Designing a nanobody against an acyl carrier protein

Target, the acyl carrier protein from Chengkuizengella: MEQFQMIVLELLSEEGCGVLPKEEIILSNRFIDLGFDSLKFAEFLIHLENRTGKEIPDEVLNLSLEESVEQFQKIIFSKYKG

Starting nanobody, numbered sequentially along its chain: EVQLVESGGGLVQPGGSLRLSCTTSTSPFKYLANGWYRQAPGKQRELVASISRRGSTNYADSMKGRFTISRDNARNTVFLEMNNLTTEDTAVYYCNADLKVLIDSGRSYWGQGTQVTVSS

Predicted complex (target, then binder):
Amino acid sequence: MEQFQMIVLELLSEEGCGVLPKEEIILSNRFIDLGFDSLKFAEFLIHLENRTGKEIPDEVLNLSLEESVEQFQKIIFSKYKG
Amino acid sequence: EVQLVESGGGLVQPGGSLRLSCTTSTSPFKYLANGWYRQAPGKQRELVASISRRGSTNYADSMKGRFTISRDNARNTVFLEMNNLTTEDTAVYYCNADLKVLIDSGRSYWGQGTQVTVSS
Repeated sequence: MEQFQMIVLELLSEEGCGVLPKEEIILSNRFIDLGFDSLKFAEFLIHLENRTGKEIPDEVLNLSLEESVEQFQKIIFSKYKG
Repeated sequence: EVQLVESGGGLVQPGGSLRLSCTTSTSPFKYLANGWYRQAPGKQRELVASISRRGSTNYADSMKGRFTISRDNARNTVFLEMNNLTTEDTAVYYCNADLKVLIDSGRSYWGQGTQVTVSS
């Protein structure tokens, strides 16, 4: 759980696919506010799969850039429980 | 930016076979849906075959049974295997890719085309 969130924040930051320092990213940030577009988002998903070894749920592909990191994480966690 | 590079075109005799390749230069290949189109001189560009990111295929009616589209995710490559070629298959063949991520943005990419010529 916390390891997954740490990986997500790292990949959303300038250390990964984004433009902000990791410390400036909060869950209510929208992907568009973090400087993401569809190509960067696809790259983020690929890196996340590689780092976690978990397949990304198809529901994530239906998100909008105006949705938040928190909304993304809710989808992921709802699909991994079970 | 997604870039597509086609190869494998050339001159072949009627009844012959060719394999076209389309390699993507970036990492998001698994989220692309791909297609092959062709355009003969004086004609409109037409769909030949398409393949979804998950591997579901679709073919134009005149290509059924002769052409096969496939993907190799490990090599970021889409193939078109063409068999029993006739002079009517002579055209420039174009690779297409659509990025299927996020509902509020769509991106479509095209290669430069590769010439296929079927002649005695």

Every structure and outcome here is computed; none comes from a binding experiment.

Mutant 1. Problem: The starting design is the first parent, and its CDR3 residue Leu99 rests against target Ser38 and Leu39. What does p.Leu99Phe do? Solution: It brings a predicted loss, and the parent stays. The mutant cannot be placed reliably; perhaps a rigid ring fits here less easily than leucine.

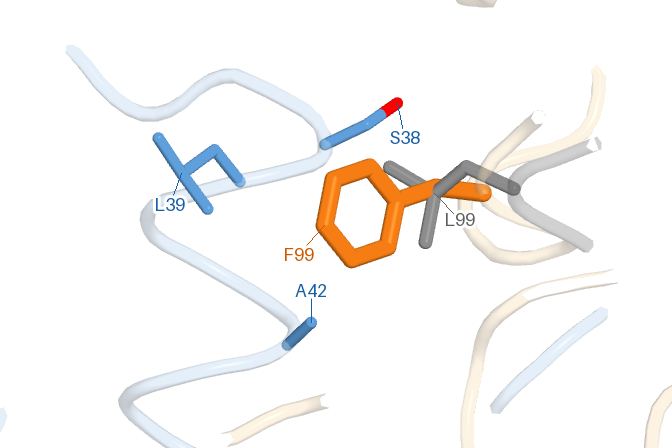
The p.Leu99Phe site with target Ser38, Leu39 and Ala42, showing the old side chain in gray, the new in orange and the target in blue. Each close-up shows one of several predicted models, with close polar atoms joined by dashes; some don't hold up in repeat predictions, and the text doesn't count them.

Mutant 2. Problem: Binder Tyr31 lies against target Ala42, Leu45, Ile46 and Leu61. Binder Arg53 touches target Leu61 and forms a salt bridge with Asp58, while binder Arg54 pairs with target Glu55 and Asp58. How does p.Tyr31His + p.Arg53Glu + p.Arg54Lys fare? Solution: It underperforms in silico and is dropped. Its pose is uncertain, but an acid facing target Asp58 and a more polar ring on a hydrophobic patch are both plausible costs.

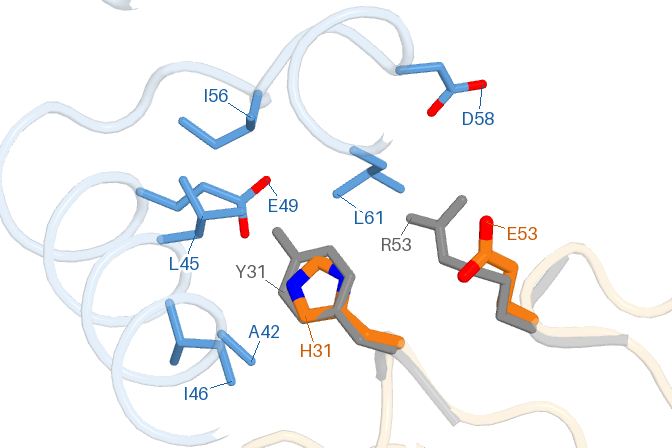
The p.Tyr31His and p.Arg53Glu sites, overlaid on the parent's pose, with target Leu45, Ile46, Asp58 and Leu61.

Mutant 3. Problem: Binder Leu102 contacts target Ser38, Phe41, Leu63 and Leu65, and its backbone hydrogen-bonds to that of Leu61. What follows from p.Leu102Tyr? Solution: The prediction is about level, so the parent remains. Tyr102 keeps only the backbone bond. Binder Val101 and Ile103 gain contacts, but Ile103 loses its bond to target Leu63 and binder Asp104 leaves target Ser64. These shifts may cancel out.

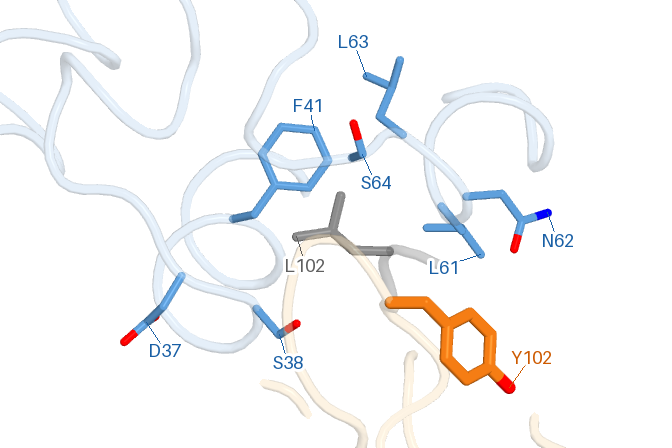
The p.Leu102Tyr site with target Ser38, Phe41, Leu61 and Leu63.

Mutant 4. Problem: Binder Ser105 only grazes target Ser38. Does p.Ser105Asn matter? Solution: The calculation is essentially indifferent, and serine stays. With no dependable pose, there is no telling whether the amide finds a partner.

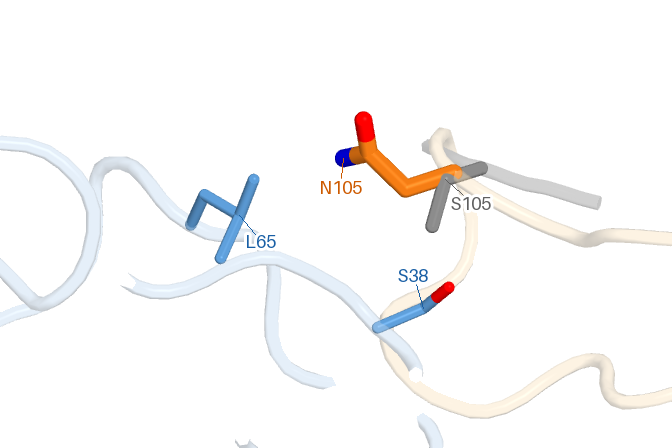
The p.Ser105Asn site with target Ser38 and Leu65.

Mutant 5. Problem: Binder Asp104 hydrogen-bonds to target Ser64 and the backbone of Leu65, while binder Tyr31 covers the hydrophobic patch and Arg53 pairs with target Asp58. What comes of p.Tyr31Trp + p.Arg53Asn + p.Asp104Ser? Solution: The calculation disfavors it, and it is set aside. No clear pose emerges. Removing two charged partners could hurt, as could enlarging the ring.

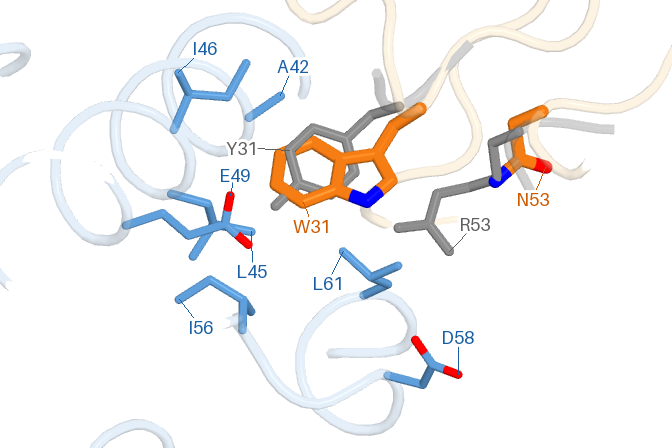
The p.Tyr31Trp and p.Arg53Asn sites with target Leu45, Ile46, Asp58 and Leu61.

Mutant 6. Problem: Binder Arg54 pairs with target Glu55 and Asp58, and binder Leu102 sits among target Ser38, Phe41, Leu63 and Leu65. How does p.Arg54His + p.Leu102Phe compare? Solution: A predicted gain makes it the new parent. His54 merely brushes target Asp58. Phe102 gives up the Ser38 contact and the Leu61 bond but lies against target Phe31, Asp37, Phe41, Leu63, Ser64 and Leu65; binder Leu99 also reaches target Ala42. A better-filled hydrophobic pocket is a likely reason, though neither substitution is tested alone.

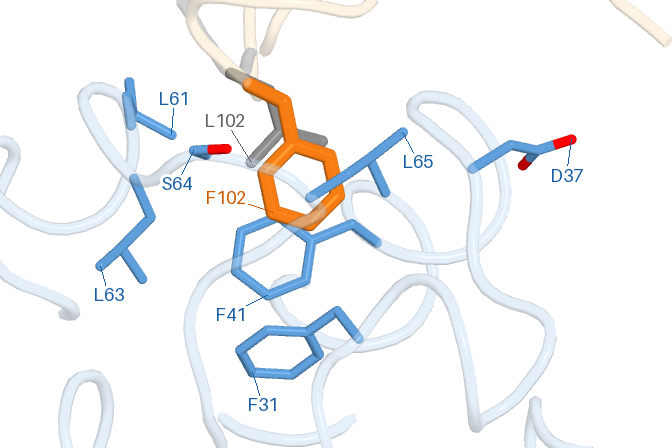
The p.Leu102Phe site with target Phe31, Phe41, Leu63 and Leu65.

Mutant 7. Problem: Binder Tyr31 lies on target Leu45, Ile46 and Leu61, and binder Phe102 occupies the pocket by target Phe41. What is the effect of p.Tyr31Arg + p.Phe102Val? Solution: The predicted loss is large, and the parent stands. The pose is unresolved, but charge on the patch and an underfilled pocket could both contribute.

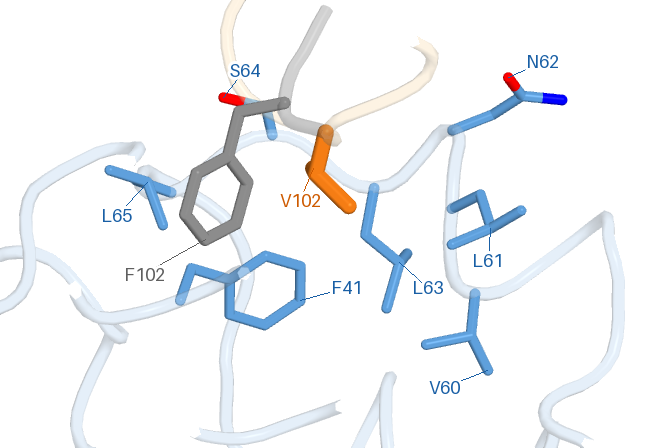
The p.Phe102Val site with target Phe41, Leu63 and Leu65.

Mutant 8. Problem: Binder Phe102 touches target Phe31, Phe41, Leu63 and Leu65. How does the larger ring of p.Phe102Trp do? Solution: It underperforms in silico, so phenylalanine is kept. No trustworthy pose results, and the pocket may be too tight for an indole.

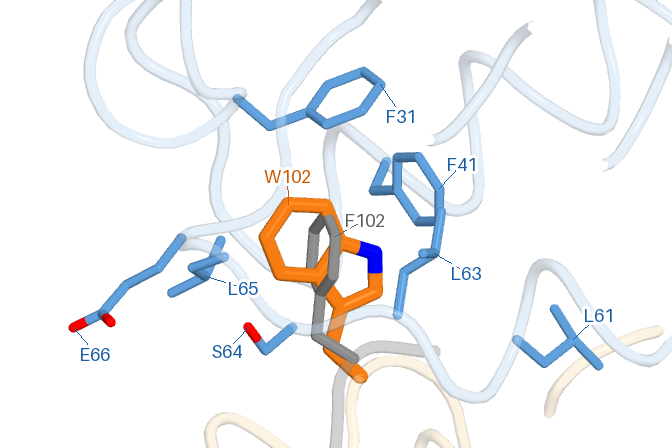
The p.Phe102Trp site with target Phe31, Phe41, Leu63 and Leu65.

Mutant 9. Problem: Binder Tyr31 and Phe102 hold the patch and the pocket, while Arg107 now just skims target Ser38. What happens with p.Tyr31Phe + p.Phe102Gly + p.Arg107Pro? Solution: It is disfavored by the calculation and discarded. Its placement is doubtful. Glycine would empty the pocket and proline could distort CDR3, so little can be inferred about the tyrosine's hydroxyl.

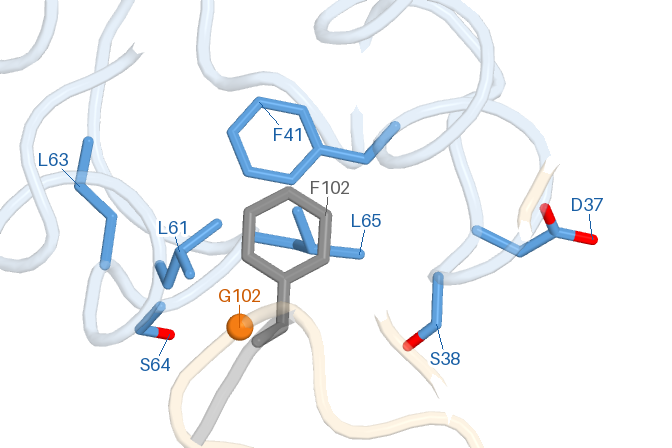
The p.Phe102Gly site with target Phe41, Leu63 and Leu65.

Mutant 10. Problem: Binder Tyr31 contacts target Ala42, Leu45, Ile46 and Leu61. What does p.Tyr31Trp do alone? Solution: The result is a predicted loss, and tyrosine stays. The complex is too uncertain to read, but the patch may suit tyrosine's shape better than a bulkier ring.

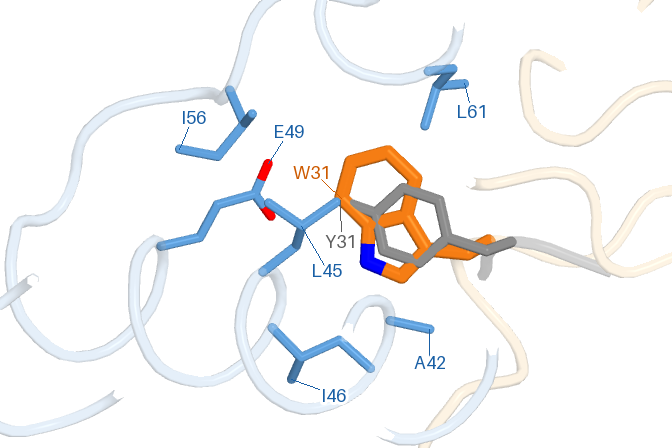
The p.Tyr31Trp site with target Ala42, Leu45, Ile46 and Leu61.

Mutant 11. Problem: Binder Tyr31 covers the patch, Asp104 bonds to target Ser64 and Leu65, and binder Tyr109 lightly touches target Leu39. Where does p.Tyr31Arg + p.Asp104Gly + p.Tyr109Arg land? Solution: It falls far below the parent in silico and is dropped, with no settled pose. Arginine at 31 is shared with mutant 7, which makes it suspect, though losing the Asp104 bonds may matter too.

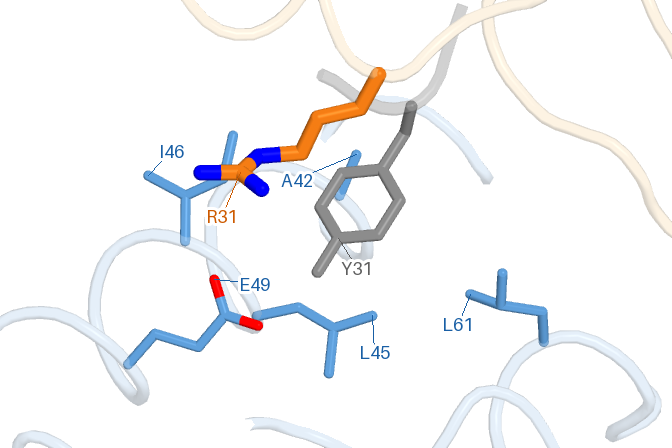
The p.Tyr31Arg site, overlaid on the parent's pose, with target Leu45, Ile46 and Leu61.

Mutant 12. Problem: In CDR1, binder Pro28 rests on target Leu39. What does p.Pro28Leu change? Solution: The predicted outcome is about the same, and the parent is retained. Leu28 touches target Ala42 and Glu43 instead, and binder Ser105 loses a backbone bond to target Ser38. Leucine seems to relocate the contact without improving it.

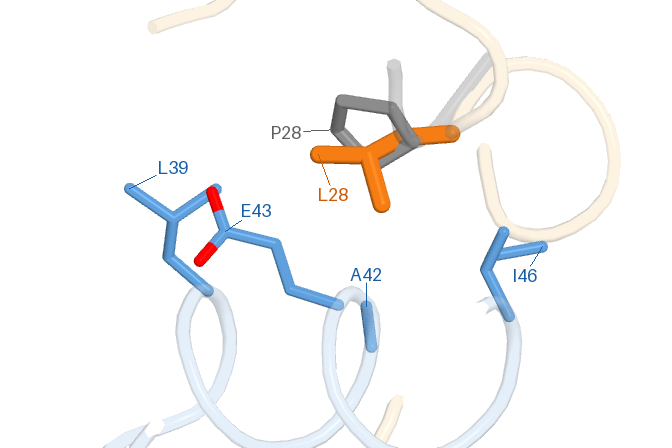
The p.Pro28Leu site with target Leu39, Ala42 and Glu43.

Mutant 13. Problem: Binder Pro28 still sits on target Leu39. What about p.Pro28Phe? Solution: It outperforms the parent in silico and replaces it. Phe28 spans target Leu39, Ala42, Glu43 and Ile46. Binder Arg53 gains contact with target Leu61 and binder Arg107 with target Leu39, while binder Tyr31 loses target Ala42 and binder Ser105 its bond to target Ser38. The ring probably covers a stretch of helix that proline and leucine only partly reach.

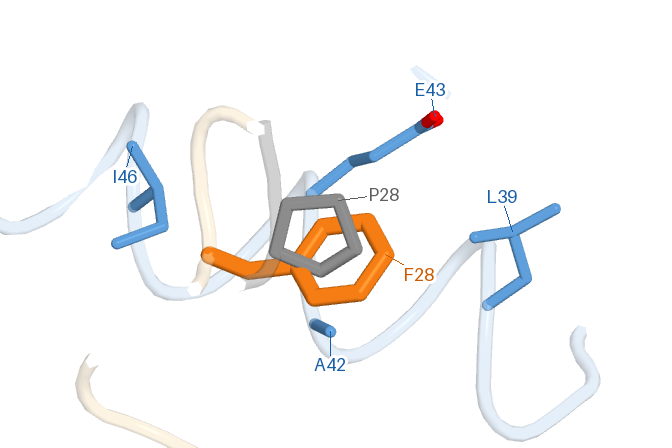
The p.Pro28Phe site with target Leu39, Ala42, Glu43 and Ile46.

Mutant 14. Problem: Binder Val101 touches target Ser38, Phe41, Ala42 and Leu61; binder Phe102 fills the pocket, and Ser105 meets target Leu65. How does p.Val101Met + p.Phe102Asn + p.Ser105Asn perform? Solution: A large predicted loss rules it out. The pose is unreliable. Asparagine at 105 was neutral earlier, so suspicion falls on a polar amide in the pocket or crowding by methionine.

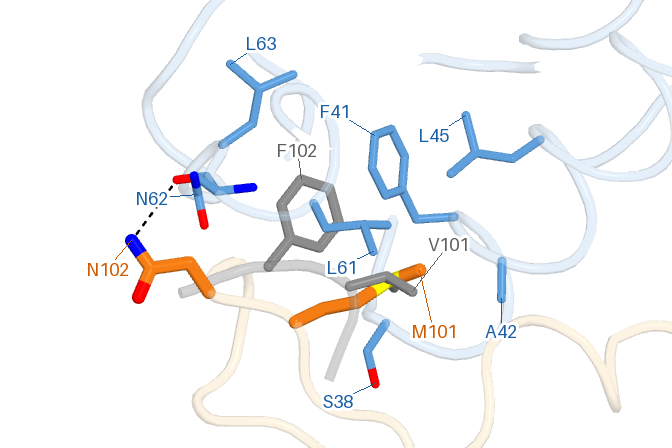
The p.Phe102Asn and p.Val101Met sites with target Phe41, Ala42, Leu61 and Leu63.

Mutant 15. Problem: Binder Ser105 lies against target Leu65. What does p.Ser105Asp bring? Solution: The calculation strongly favors it, and it becomes the parent. Asp105 keeps that contact and hydrogen-bonds to target Ser38, involving both side chains and backbones. Binder Phe102 loses touch with target Ser38, and binder Arg107 with target Leu39. Ser38 lies at the start of a helix, where exposed backbone NH groups attract a carboxylate; this may explain why neutral asparagine gave no gain in an earlier parent.

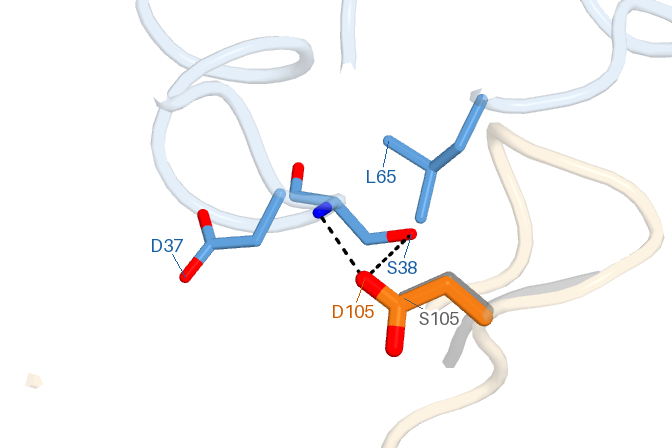
The p.Ser105Asp site with target Asp37, Ser38 and Leu65.

Mutant 16. Problem: Binder Ser27 grazes target Glu43 and Ile46. Binder Lys30 touches target Ile46 and pairs with Glu49, and binder Arg53 engages target Asp58 and Leu61. What results from p.Ser27Lys + p.Lys30Leu + p.Arg53Pro? Solution: It underperforms badly in silico, leaving the parent in place. Lys27 forms a salt bridge with target Glu43, but Leu30 and Pro53 make no lasting contact. Binder Asp105 also loses a bond to target Ser38 and sits near the like charge of target Asp37. The new ion pair apparently cannot repay these losses.

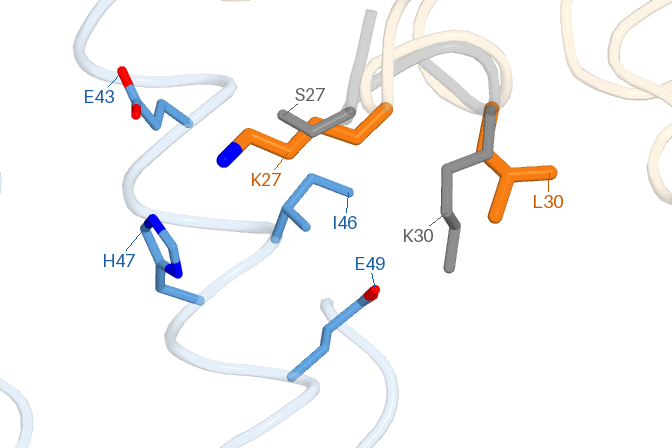
The p.Ser27Lys and p.Lys30Leu sites with target Glu43, Ile46 and Glu49.

Mutant 17. Problem: Binder Ile103 touches target Ser64 and shares a backbone bond with Leu63. Binder Gly106 has no stable contact, and Tyr109 skims target Leu39. How does p.Ile103Arg + p.Gly106Ala + p.Tyr109Phe fare? Solution: It yields a predicted gain and is carried forward. Arg103 keeps its predecessor's contacts, bonds to the backbone of target Asn62 and forms a salt bridge with Glu67. Phe109 settles on target Leu39, binder Phe102 regains target Ser38, and Ala106 stays out of contact. Arginine's reach and charge plausibly help, but the credit cannot be divided.

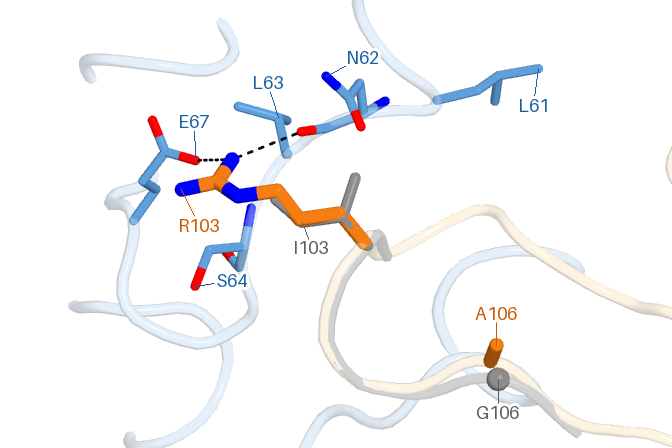
The p.Ile103Arg and p.Gly106Ala sites with target Asn62, Leu63, Ser64 and Glu67.

Mutant 17 is the best design overall, far ahead of the start in silico and with a confidently modelled interface. It carries p.Pro28Phe + p.Arg54His + p.Leu102Phe + p.Ile103Arg + p.Ser105Asp + p.Gly106Ala + p.Tyr109Phe.

Final sequence: EVQLVESGGGLVQPGGSLRLSCTTSTSFFKYLANGWYRQAPGKQRELVASISRHGSTNYADSMKGRFTISRDNARNTVFLEMNNLTTEDTAVYYCNADLKVFRDDARSFWGQGTQVTVSS

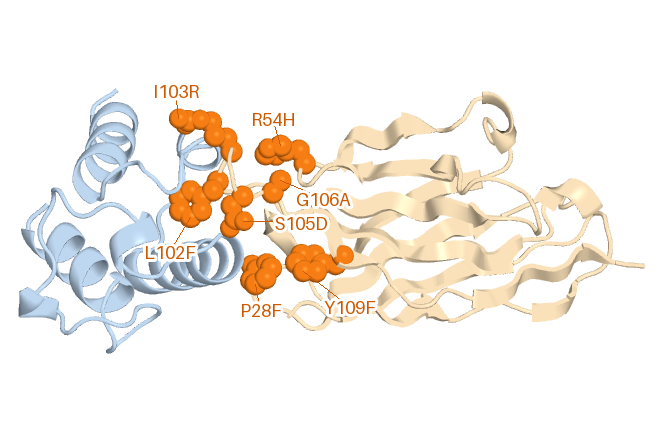
The final complex, with the target pale blue, the binder pale orange and side chains that differ from the start as orange spheres.

The predictions favor a hydrophobic center fitted closely to the target. That means binder Phe102 in the pocket of target Phe31, Phe41, Leu63 and Leu65, and binder Phe28 and Tyr31 across the surface from target Leu39 to Ile46 and Leu61. Compact binder Leu99 and Val101 sit near target Ser38.

Around that center, they favor well-placed polar partners. Binder Asp105 at target Ser38 gives the clearest single gain, beside binder Asp104 at target Ser64. Binder Lys30, Arg53, Arg103 and Arg107 meet target Glu49, Asp58, Glu67 and Asp37, respectively, although their individual worth is untested.

They disfavor extra bulk in the form of tryptophan at binder position 31 or 102 and phenylalanine at 99. On evidence from combined substitutions only, they also argue against small or polar side chains at 102, arginine at 31, and removing the charges at 30, 53 and 104.